A lone tryptophan, on a loop just ahead of a beta strand, marks the binding site on the chaperone NapD from Aggregatibacter segnis. The binder is a nanobody, numbered sequentially along its chain rather than by an antibody scheme. All structures here are modelled, and each effect on binding is a computed judgment of the interface, not a measurement.

Target sequence: MNETEVLTMEEAKDWHVVGLVVQGKPQKIPAIRTALLAIPNTEVPTFDEKIGKIVAVMQSHDQHILLNNMESVKDIDGVITVSLIYHQQDEQSE

Starting nanobody: QVQLQESGGGLVQAGSSLRLACAATGSSDYAVPMGWYRQAPGKQRGMVAIIPGSGGTDYADSVKGRFTISRDNAKNTVYLQMNSLKPEDTATYYCHAMYLIDERFGVKIYRYWGQGTQVTVSS

Here is the predicted structure of the unmutated complex.
């Protein structure tokens, strides 16, 4: 394998996305949401204070960053469980 | 089912500009990120630009400063403004989106791709 080929094989960048369902104490949901939004590249598309549920999306070009960010969620005060959602391939591609 | 339709590709001279558009149909639900990938013959499909739902764009290093991604959430459309085009930008450009779908006992994320639009930049 030539050195030139290694140097010209730039990373085929991808964008990694995971979804999380975060269950927490209902009264803590606003604070948990704020803590989640403070994590880089993290969004909260929907939440429900009454049932104590937050849906969060985390993203990164680097899987190690993504994993570290995901693991930090369980340490947020008021979080009871964290359930991971894995993405699926697009059925309409090519 | 979500469908993504690209437009705006073509053959242009180096230094020119193009604007790609990608319209999403078939869902009014929240698209978490939308973006553009590209693939030249013999290369892997690679990220060009990504715009998450809540801000913070990201770009491949090779296009940073020349390409700008934007989105119109009301139209479910993402745009890629491509300035100062180079022959190295020649590729098939694919629209990419992930949609969060609420199912009976959980939320799932689905990844969607467009059919691709060709951009060819001649020297």
């Amino acid at each position: 394998m030539n050195e030139t080929e290694v140097l010209t094989m730039e990373e085929a960048k991808d964008w990694h996305v995971v979804g999380l369902v975060v269950q927490g104490k209902p009264q803590k949901i606003p604070a948990i949401r704020t803590a989640l939004l403070a994590i880089p590249n993290t969004e909260v598309p929907t939440f429900d204070e009454k049932i104590g549920k937050i849906v969060a999306v985390m993203q990164s070009h680097d899987q190690h960053i993504l994993l570290n960010n995901m693991e930090s969620v369980k340490d947020i005060d008021g979080v009871i469980t964290v359930s991971l959602i894995y993405h699926q391939q697009d059925e309409q591609s090519e | 089912q979500v469908q993504l339709q690209e437009s705006g590709g073509g053959l242009v001279q180096a230094g020119s500009s193009l604007r790609l558009a990608c319209a999403a149909t078939g869902s009014s639900d929240y698209a978490v990120p939308m973006g553009w990938y590209r693939q030249a013959p013999g290369k892997q499909r690679g990220m060009v630009a990504i715009i998450p739902g809540s801000g913070g764009t990201d770009y491949a290093d090779s296009v940073k400063g020349r390409f700008t991604i934007s989105r119109d959430n009301a139209k479910n459309t993402v745009y890629l403004q491509m300035n100062s085009l180079k022959p190295e930008d020649t590729a098939t450009y694919y629209c990419h989106a992930m949609y969060l779908i609420d199912e009976r006992f959980g939320v799932k994320i689905y990844r969607y791709w467009g059919q691709g639009t060709q951009v060819t930049v001649s020297s």

At the start, the binder's CDR1 and CDR2 loops gather around the target's Trp15, Glu43 and Gln59. The framework meets target residues Ala12 to Trp15, and CDR3 reaches the strand valines and the stretch from Ile85 to Gln88. Every swap is made in the binder and compared with the reference, the best design so far.

The first trial puts asparagine in place of Pro33 in CDR1 and leucine in place of Ile109 in CDR3. The proline rests on the target's Trp15, while the isoleucine touches His87 and pairs backbones with Gln88. The pair is worth a look, because it greatly improves predicted binding, and it becomes the reference. Asn33 hydrogen-bonds to the target's Gln59, as does the backbone of the binder's Val32. Leu109 extends the backbone pairing to Tyr86. Either swap could account for the gain.

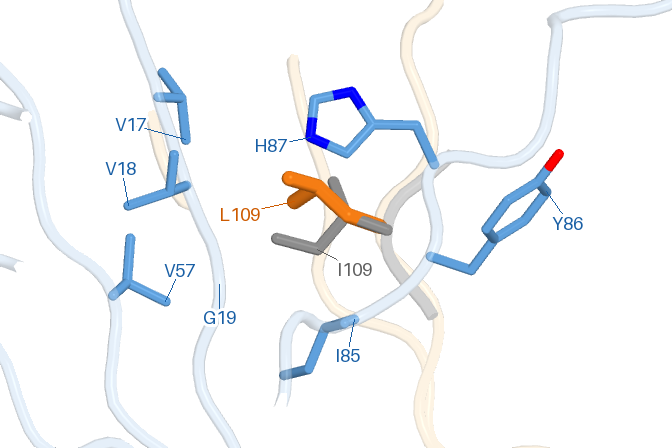
Leucine in place of Ile109 near the target's Val17, Tyr86 and His87, with the old side chain gray, the new one orange and target residues blue. Here and below, any dashes link polar atoms that lie close in one sampled model; the text counts only contacts that most of the models share.

Next comes glycine in place of Asp29, a CDR1 residue with no lasting hold on NapD. In this variant the binder's modelled hold is stronger, and Gly29 joins the reference. The glycine makes no lasting contact either, so contacts do not explain the gain. Added loop flexibility, or one less negative charge facing an acidic target, might.

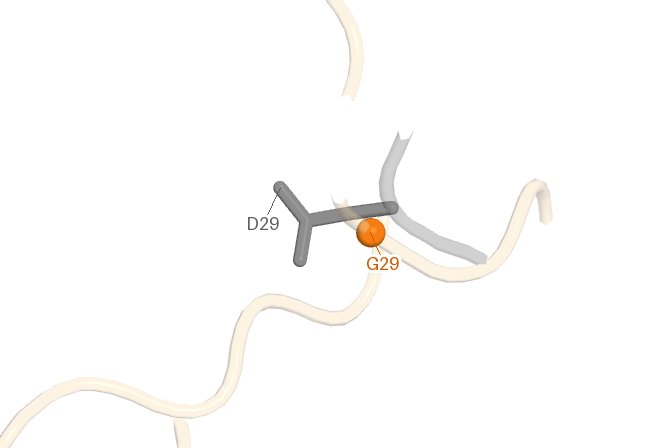
Glycine in place of Asp29, with no target residue near enough to draw.

Threonine goes in place of Pro52 in CDR2, which in the reference leans on the target's Trp15. The variant's predicted grip is tighter than before, and the swap is carried forward. Thr52 keeps Trp15, touches Gln59 and hydrogen-bonds to Glu43. A small side chain with both a methyl and a hydroxyl seems to suit this junction of aromatic and polar surfaces.

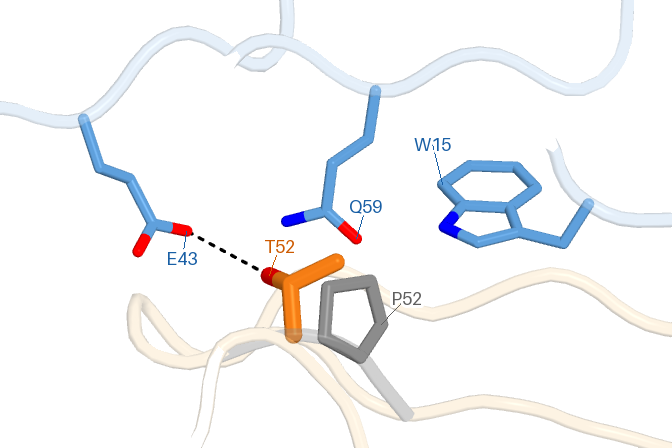
Threonine in place of Pro52, with the target's Trp15, Glu43 and Gln59.

The fourth trial tries asparagine in place of Tyr30, a CDR1 residue that hydrogen-bonds to the target's Glu43 and covers Pro45. Computed affinity probably sinks below the reference. Asn30 holds neither partner, presumably because it is too short. A new salt bridge from the binder's Lys43 to the target's Glu11 does not make up the difference.

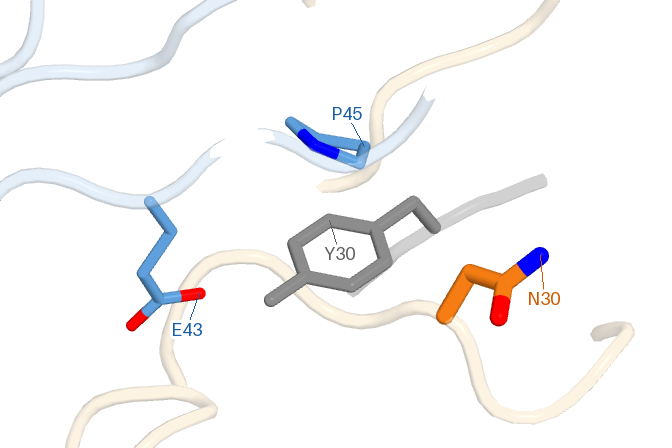
Asparagine in place of Tyr30, with the target's Glu43 and Pro45.

Glycine in place of Asn33 comes with asparagine in place of Asp102. Asn33 bonds to the target's Gln59, whereas Asp102, in CDR3, has no regular partner. Together they are predicted to yield a much looser binder. Neither new residue engages the target. Losing the side-chain bond to Gln59 is the likelier cause, although the swaps are not tested separately.

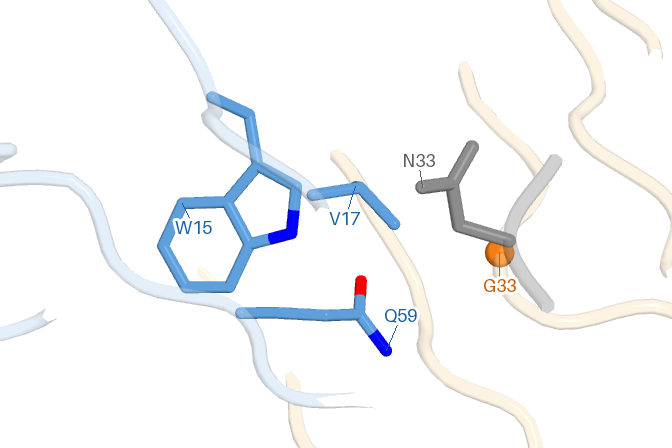
Glycine in place of Asn33, with the target's Trp15, Val17 and Gln59.

Within CDR3, aspartate goes in place of Leu100 and proline in place of Tyr110. The leucine nestles among the target's Pro45, Val55, Val57 and Ile85, and the tyrosine lies against Gln88. This pair merits a look because it severely impairs modelled binding. Asp100 retains only Pro45, Pro110 loses touch, and the binder shifts, breaking Leu109's backbone pairing with the target's Tyr86. A charge on a hydrophobic patch and a proline beside paired backbone could each do harm.

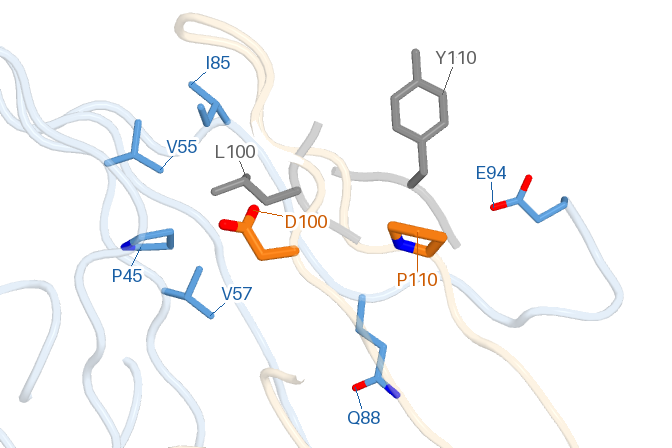
Aspartate in place of Leu100 and proline in place of Tyr110, with the target's Pro45, Val55, Val57, Ile85 and Gln88.

In CDR2, leucine goes in place of both Ile50, which sits against the target's Trp15, and Gly53, which only grazes Glu43. The binder's predicted hold is much weaker. Leu50 stays on Trp15 and Leu53 reaches Pro45, but the binder's Tyr30 and Tyr37 lose their hydrogen bonds to Glu43 and Asp14, respectively. New bulk at position 53 may push the binder off its seat.

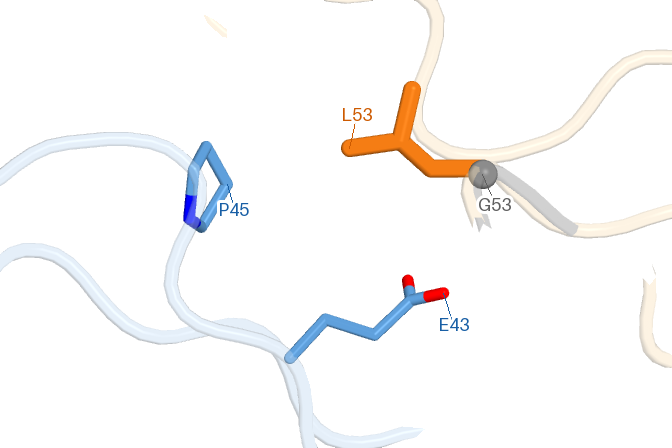
Leucine in place of Gly53, with the target's Glu43 and Pro45.

Proline in place of Leu100 revisits the residue covering the target's Pro45, Val55, Val57 and Ile85. The modelled grip is far looser than before. Like aspartate, proline keeps only Pro45, and the binder's Val32 and Thr52 also stop resting on Gln59. Since an uncharged replacement also does poorly, the patch probably needs leucine's hydrophobic reach.

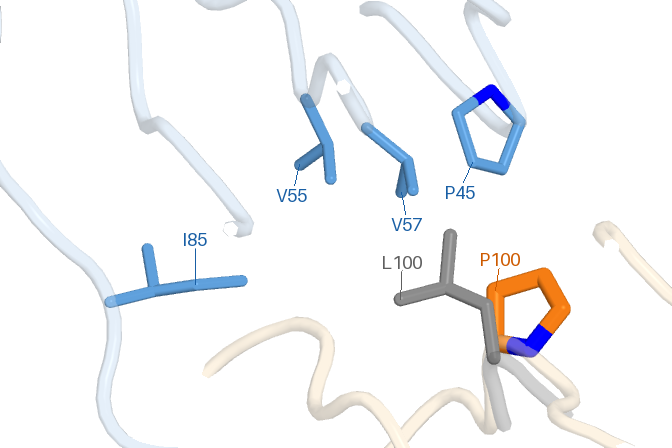
Proline in place of Leu100, with the target's Pro45, Val55, Val57 and Ile85.

The ninth trial sets tyrosine in place of Val32, a CDR1 residue that touches the target's Val57 and Gln59 and bonds to the latter through its backbone. Predicted affinity probably falls far below the reference. Tyr32 keeps that bond and meets Val17 and Val57, but the binder's Leu100 loses Pro45, Val57 and Ile85. The ring appears to crowd out a valuable neighbour.

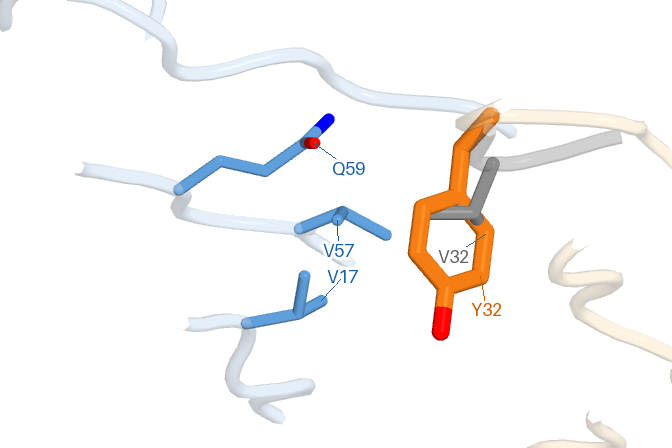
Tyrosine in place of Val32, with the target's Val17, Val57 and Gln59.

Phenylalanine in place of Tyr30 is paired with glutamate in place of Arg111. The tyrosine engages the target's Glu43 and Pro45, while the CDR3 arginine now just brushes Gln88. The swaps yield a looser binder in the model. Phe30 touches both of tyrosine's partners but cannot hydrogen-bond, and the binder's Ser54 also loses a bond to Glu43. Glu111 only skims the target. The missing hydroxyl is a plausible cause, though the charge reversal may contribute.

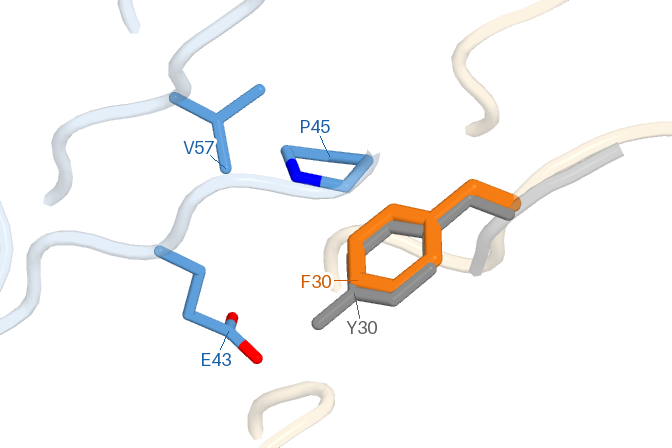
Phenylalanine in place of Tyr30, with the target's Glu43, Pro45 and Val57.

Histidine then goes in place of Thr52, which touches the target's Trp15 and Gln59 and bonds to Glu43. The swap deserves attention because it sharply impairs predicted binding. His52 keeps only Trp15, and the binder's framework residues Tyr37 and Met47 lose their hydrogen bonds to Asp14 and Lys13. The ring is probably too large, with effects that travel across the interface.

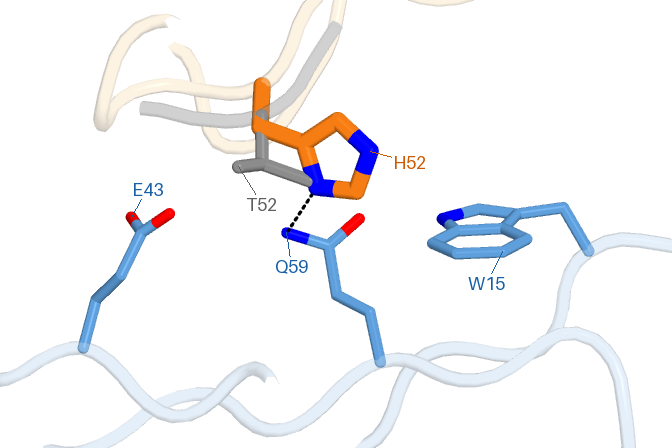
Histidine in place of Thr52, with the target's Trp15, Glu43 and Gln59.

Leucine in place of Ile50, against the target's Trp15, is now tried alone. The computed hold is essentially unchanged, and the reference stands. Leu50 makes the same contact, so either aliphatic shape seems to serve. This points to leucine at position 53 as the harmful half of the earlier pair.

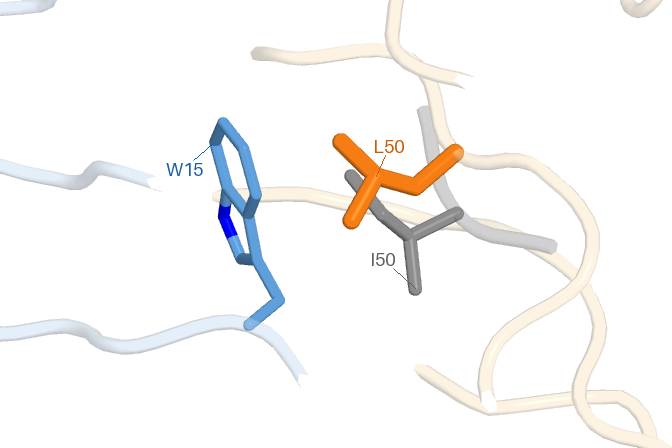
Leucine in place of Ile50, with the target's Trp15.

The following trial has tryptophan in place of Tyr110, which lies along the target's Gln88. The predicted grip is no tighter or looser than before, so tyrosine stays. Trp110 spreads onto Gln89 and Asp90, and the binder's Arg111 pairs backbones with Gln88. Extra contact with this polar, possibly mobile tail seems to be worth little.

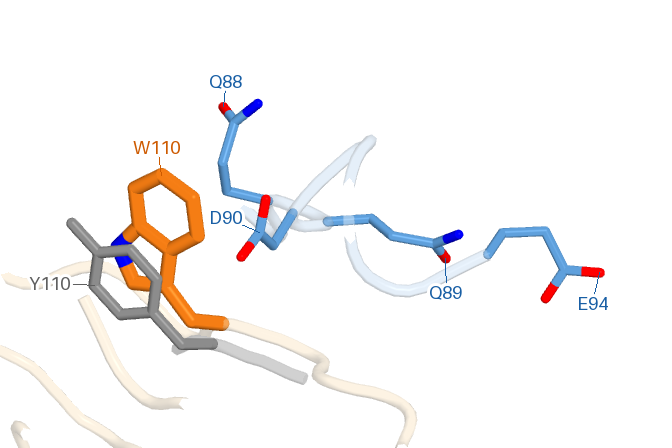
Tryptophan in place of Tyr110, with the target's Gln88, Gln89, Asp90 and Glu94.

Phenylalanine goes in place of Tyr59, a CDR2 residue whose backbone bonds to the target's Lys13. Modelled affinity probably stays level with the reference, and the swap is set aside. Phe59 makes the same bond, which has no need of a side-chain hydroxyl.

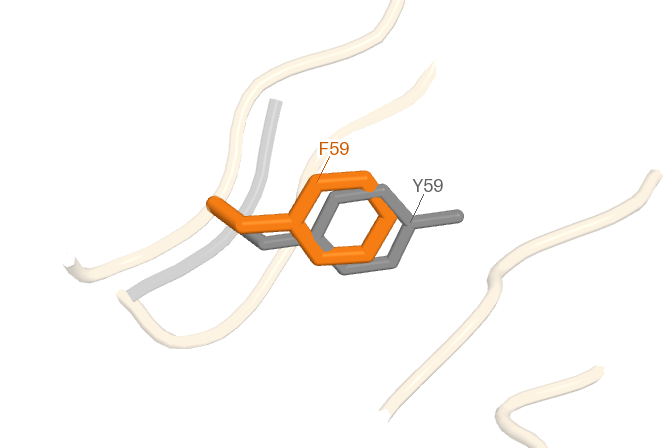
Phenylalanine in place of Tyr59, with no target residue close enough to show.

In CDR3, isoleucine in place of Met98 accompanies tyrosine in place of Glu103. The methionine touches the target's Val17, and the glutamate has no consistent partner. The prediction is a binder equivalent to the reference, so neither is kept. Ile98 still meets Val17, and Tyr103 stays unengaged. The binder's Lys108 gains a bond to Gln88 while its Val107 leaves Val55, changes that may offset each other.

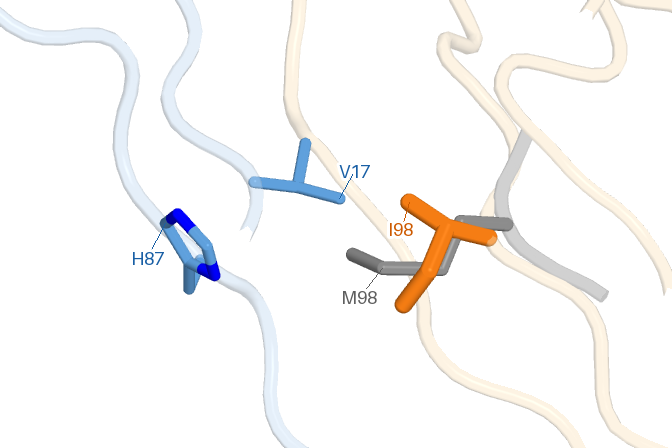
Isoleucine in place of Met98, with the target's Val17 and His87.

Histidine is tried in place of Val32, the small residue against the target's Val57 and Gln59. It is an instructive swap, because it greatly impairs computed binding. His32 adds a hydrogen bond to Glu43 and reaches Pro45, yet the binder's Tyr30 loses Pro45 and its Leu100 loses Ile85. As with tyrosine here, a ring seems to win contacts at its neighbours' expense.

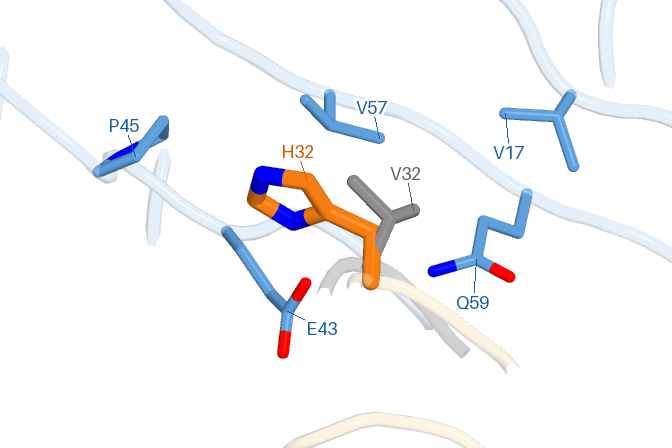
Histidine in place of Val32, with the target's Val17, Glu43, Pro45, Val57 and Gln59.

Glutamate goes in place of Leu109, which touches the target's Val17 and His87 and pairs backbones with Tyr86 and Gln88. In this variant the predicted hold is far weaker. The backbone pairing survives, but the Val17 contact goes, as do the links from the binder's Tyr37 and Met47 to Asp14. A carboxylate probably sits poorly on this hydrophobic spot.

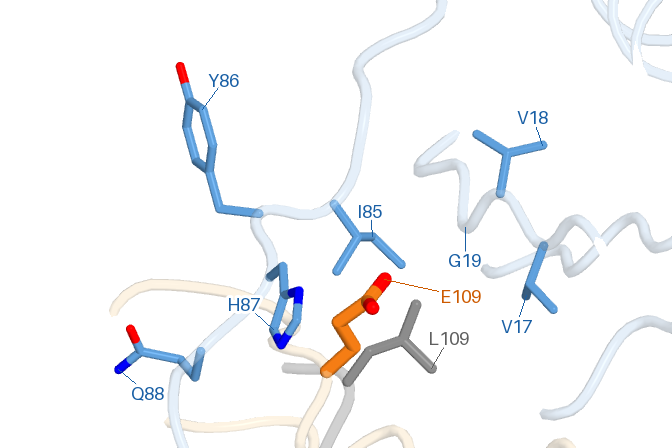
Glutamate in place of Leu109, with the target's Val17, Tyr86, His87 and Gln88.

Tyrosine in place of Thr52 returns to the junction of the target's Trp15, Glu43 and Gln59. The modelled grip is much looser than before. Tyr52 holds only Trp15, the binder's Asp58 comes off that tryptophan, and its Met47 loses the backbone bond to Lys13. The resemblance to histidine suggests that size is the problem.

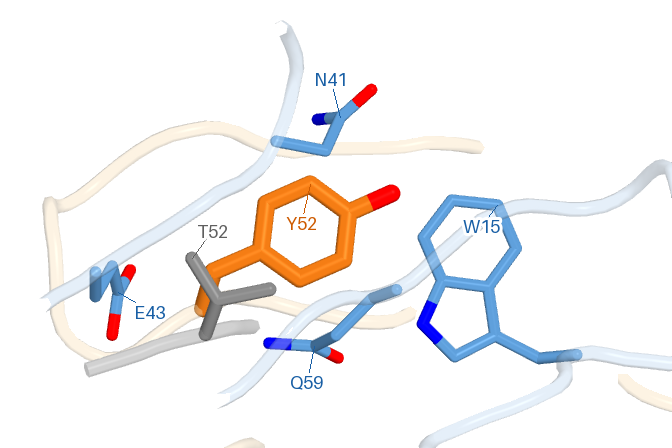
Tyrosine in place of Thr52, with the target's Trp15, Asn41, Glu43 and Gln59.

Arginine goes in place of Tyr30, partner to the target's Glu43 and Pro45. Predicted affinity probably drops below the reference. Arg30 lies against Pro45 and bonds to its backbone but forms no salt bridge with Glu43, and the binder's Leu100 slips off Val57 and Ile85. Every replacement tried here loses the Glu43 hydrogen bond, which suggests that bond matters.

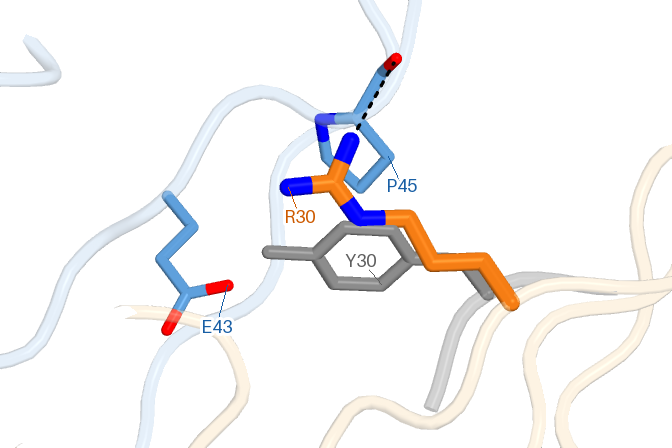
Arginine in place of Tyr30, with the target's Glu43 and Pro45.

The best design is the reference from the third trial, carrying Gly29, Asn33, Thr52 and Leu109. It is predicted to bind far better than the start, with a confidently modelled interface.

Final nanobody: QVQLQESGGGLVQAGSSLRLACAATGSSGYAVNMGWYRQAPGKQRGMVAIITGSGGTDYADSVKGRFTISRDNAKNTVYLQMNSLKPEDTATYYCHAMYLIDERFGVKLYRYWGQGTQVTVSS

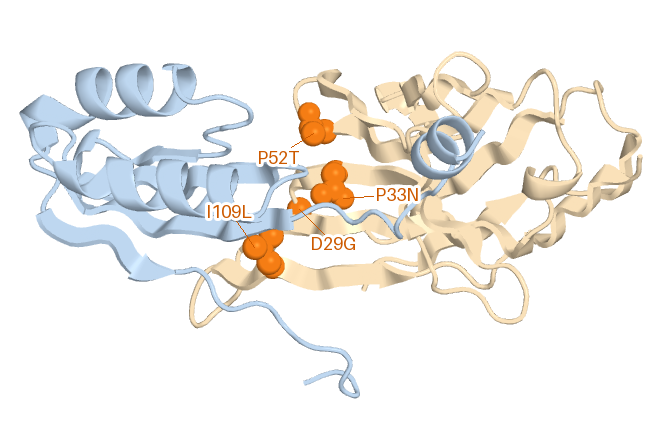
The final complex, with the target pale blue, the binder pale orange and side chains that differ from the start as orange spheres.

The predictions favor a binder that pairs well-placed hydrogen bonds with snug aliphatic contacts. The target's Glu43 and Gln59 are best served by the binder's Tyr30, Asn33 and a small, polar Thr52, with Ser54 in support. The patch of Pro45, Val55, Val57 and Ile85 calls for a hydrophobic side chain with the reach of Leu100, and a compact Val32 beside it. Leu109 suits the target's Val17 while its backbone pairs with Tyr86 and Gln88. Trp15 accepts isoleucine or leucine at binder position 50, and good designs tend to preserve the framework bonds to Lys13 and Asp14.

The predictions disfavor rings at binder positions 32 and 52, proline at 100, acid at 109, and probably acid at 100 and bulk at 53. Conservative swaps at 59, 98 and 110 appear tolerated but bring no expected gain. New contacts seem to help little when they displace those already carrying the interface.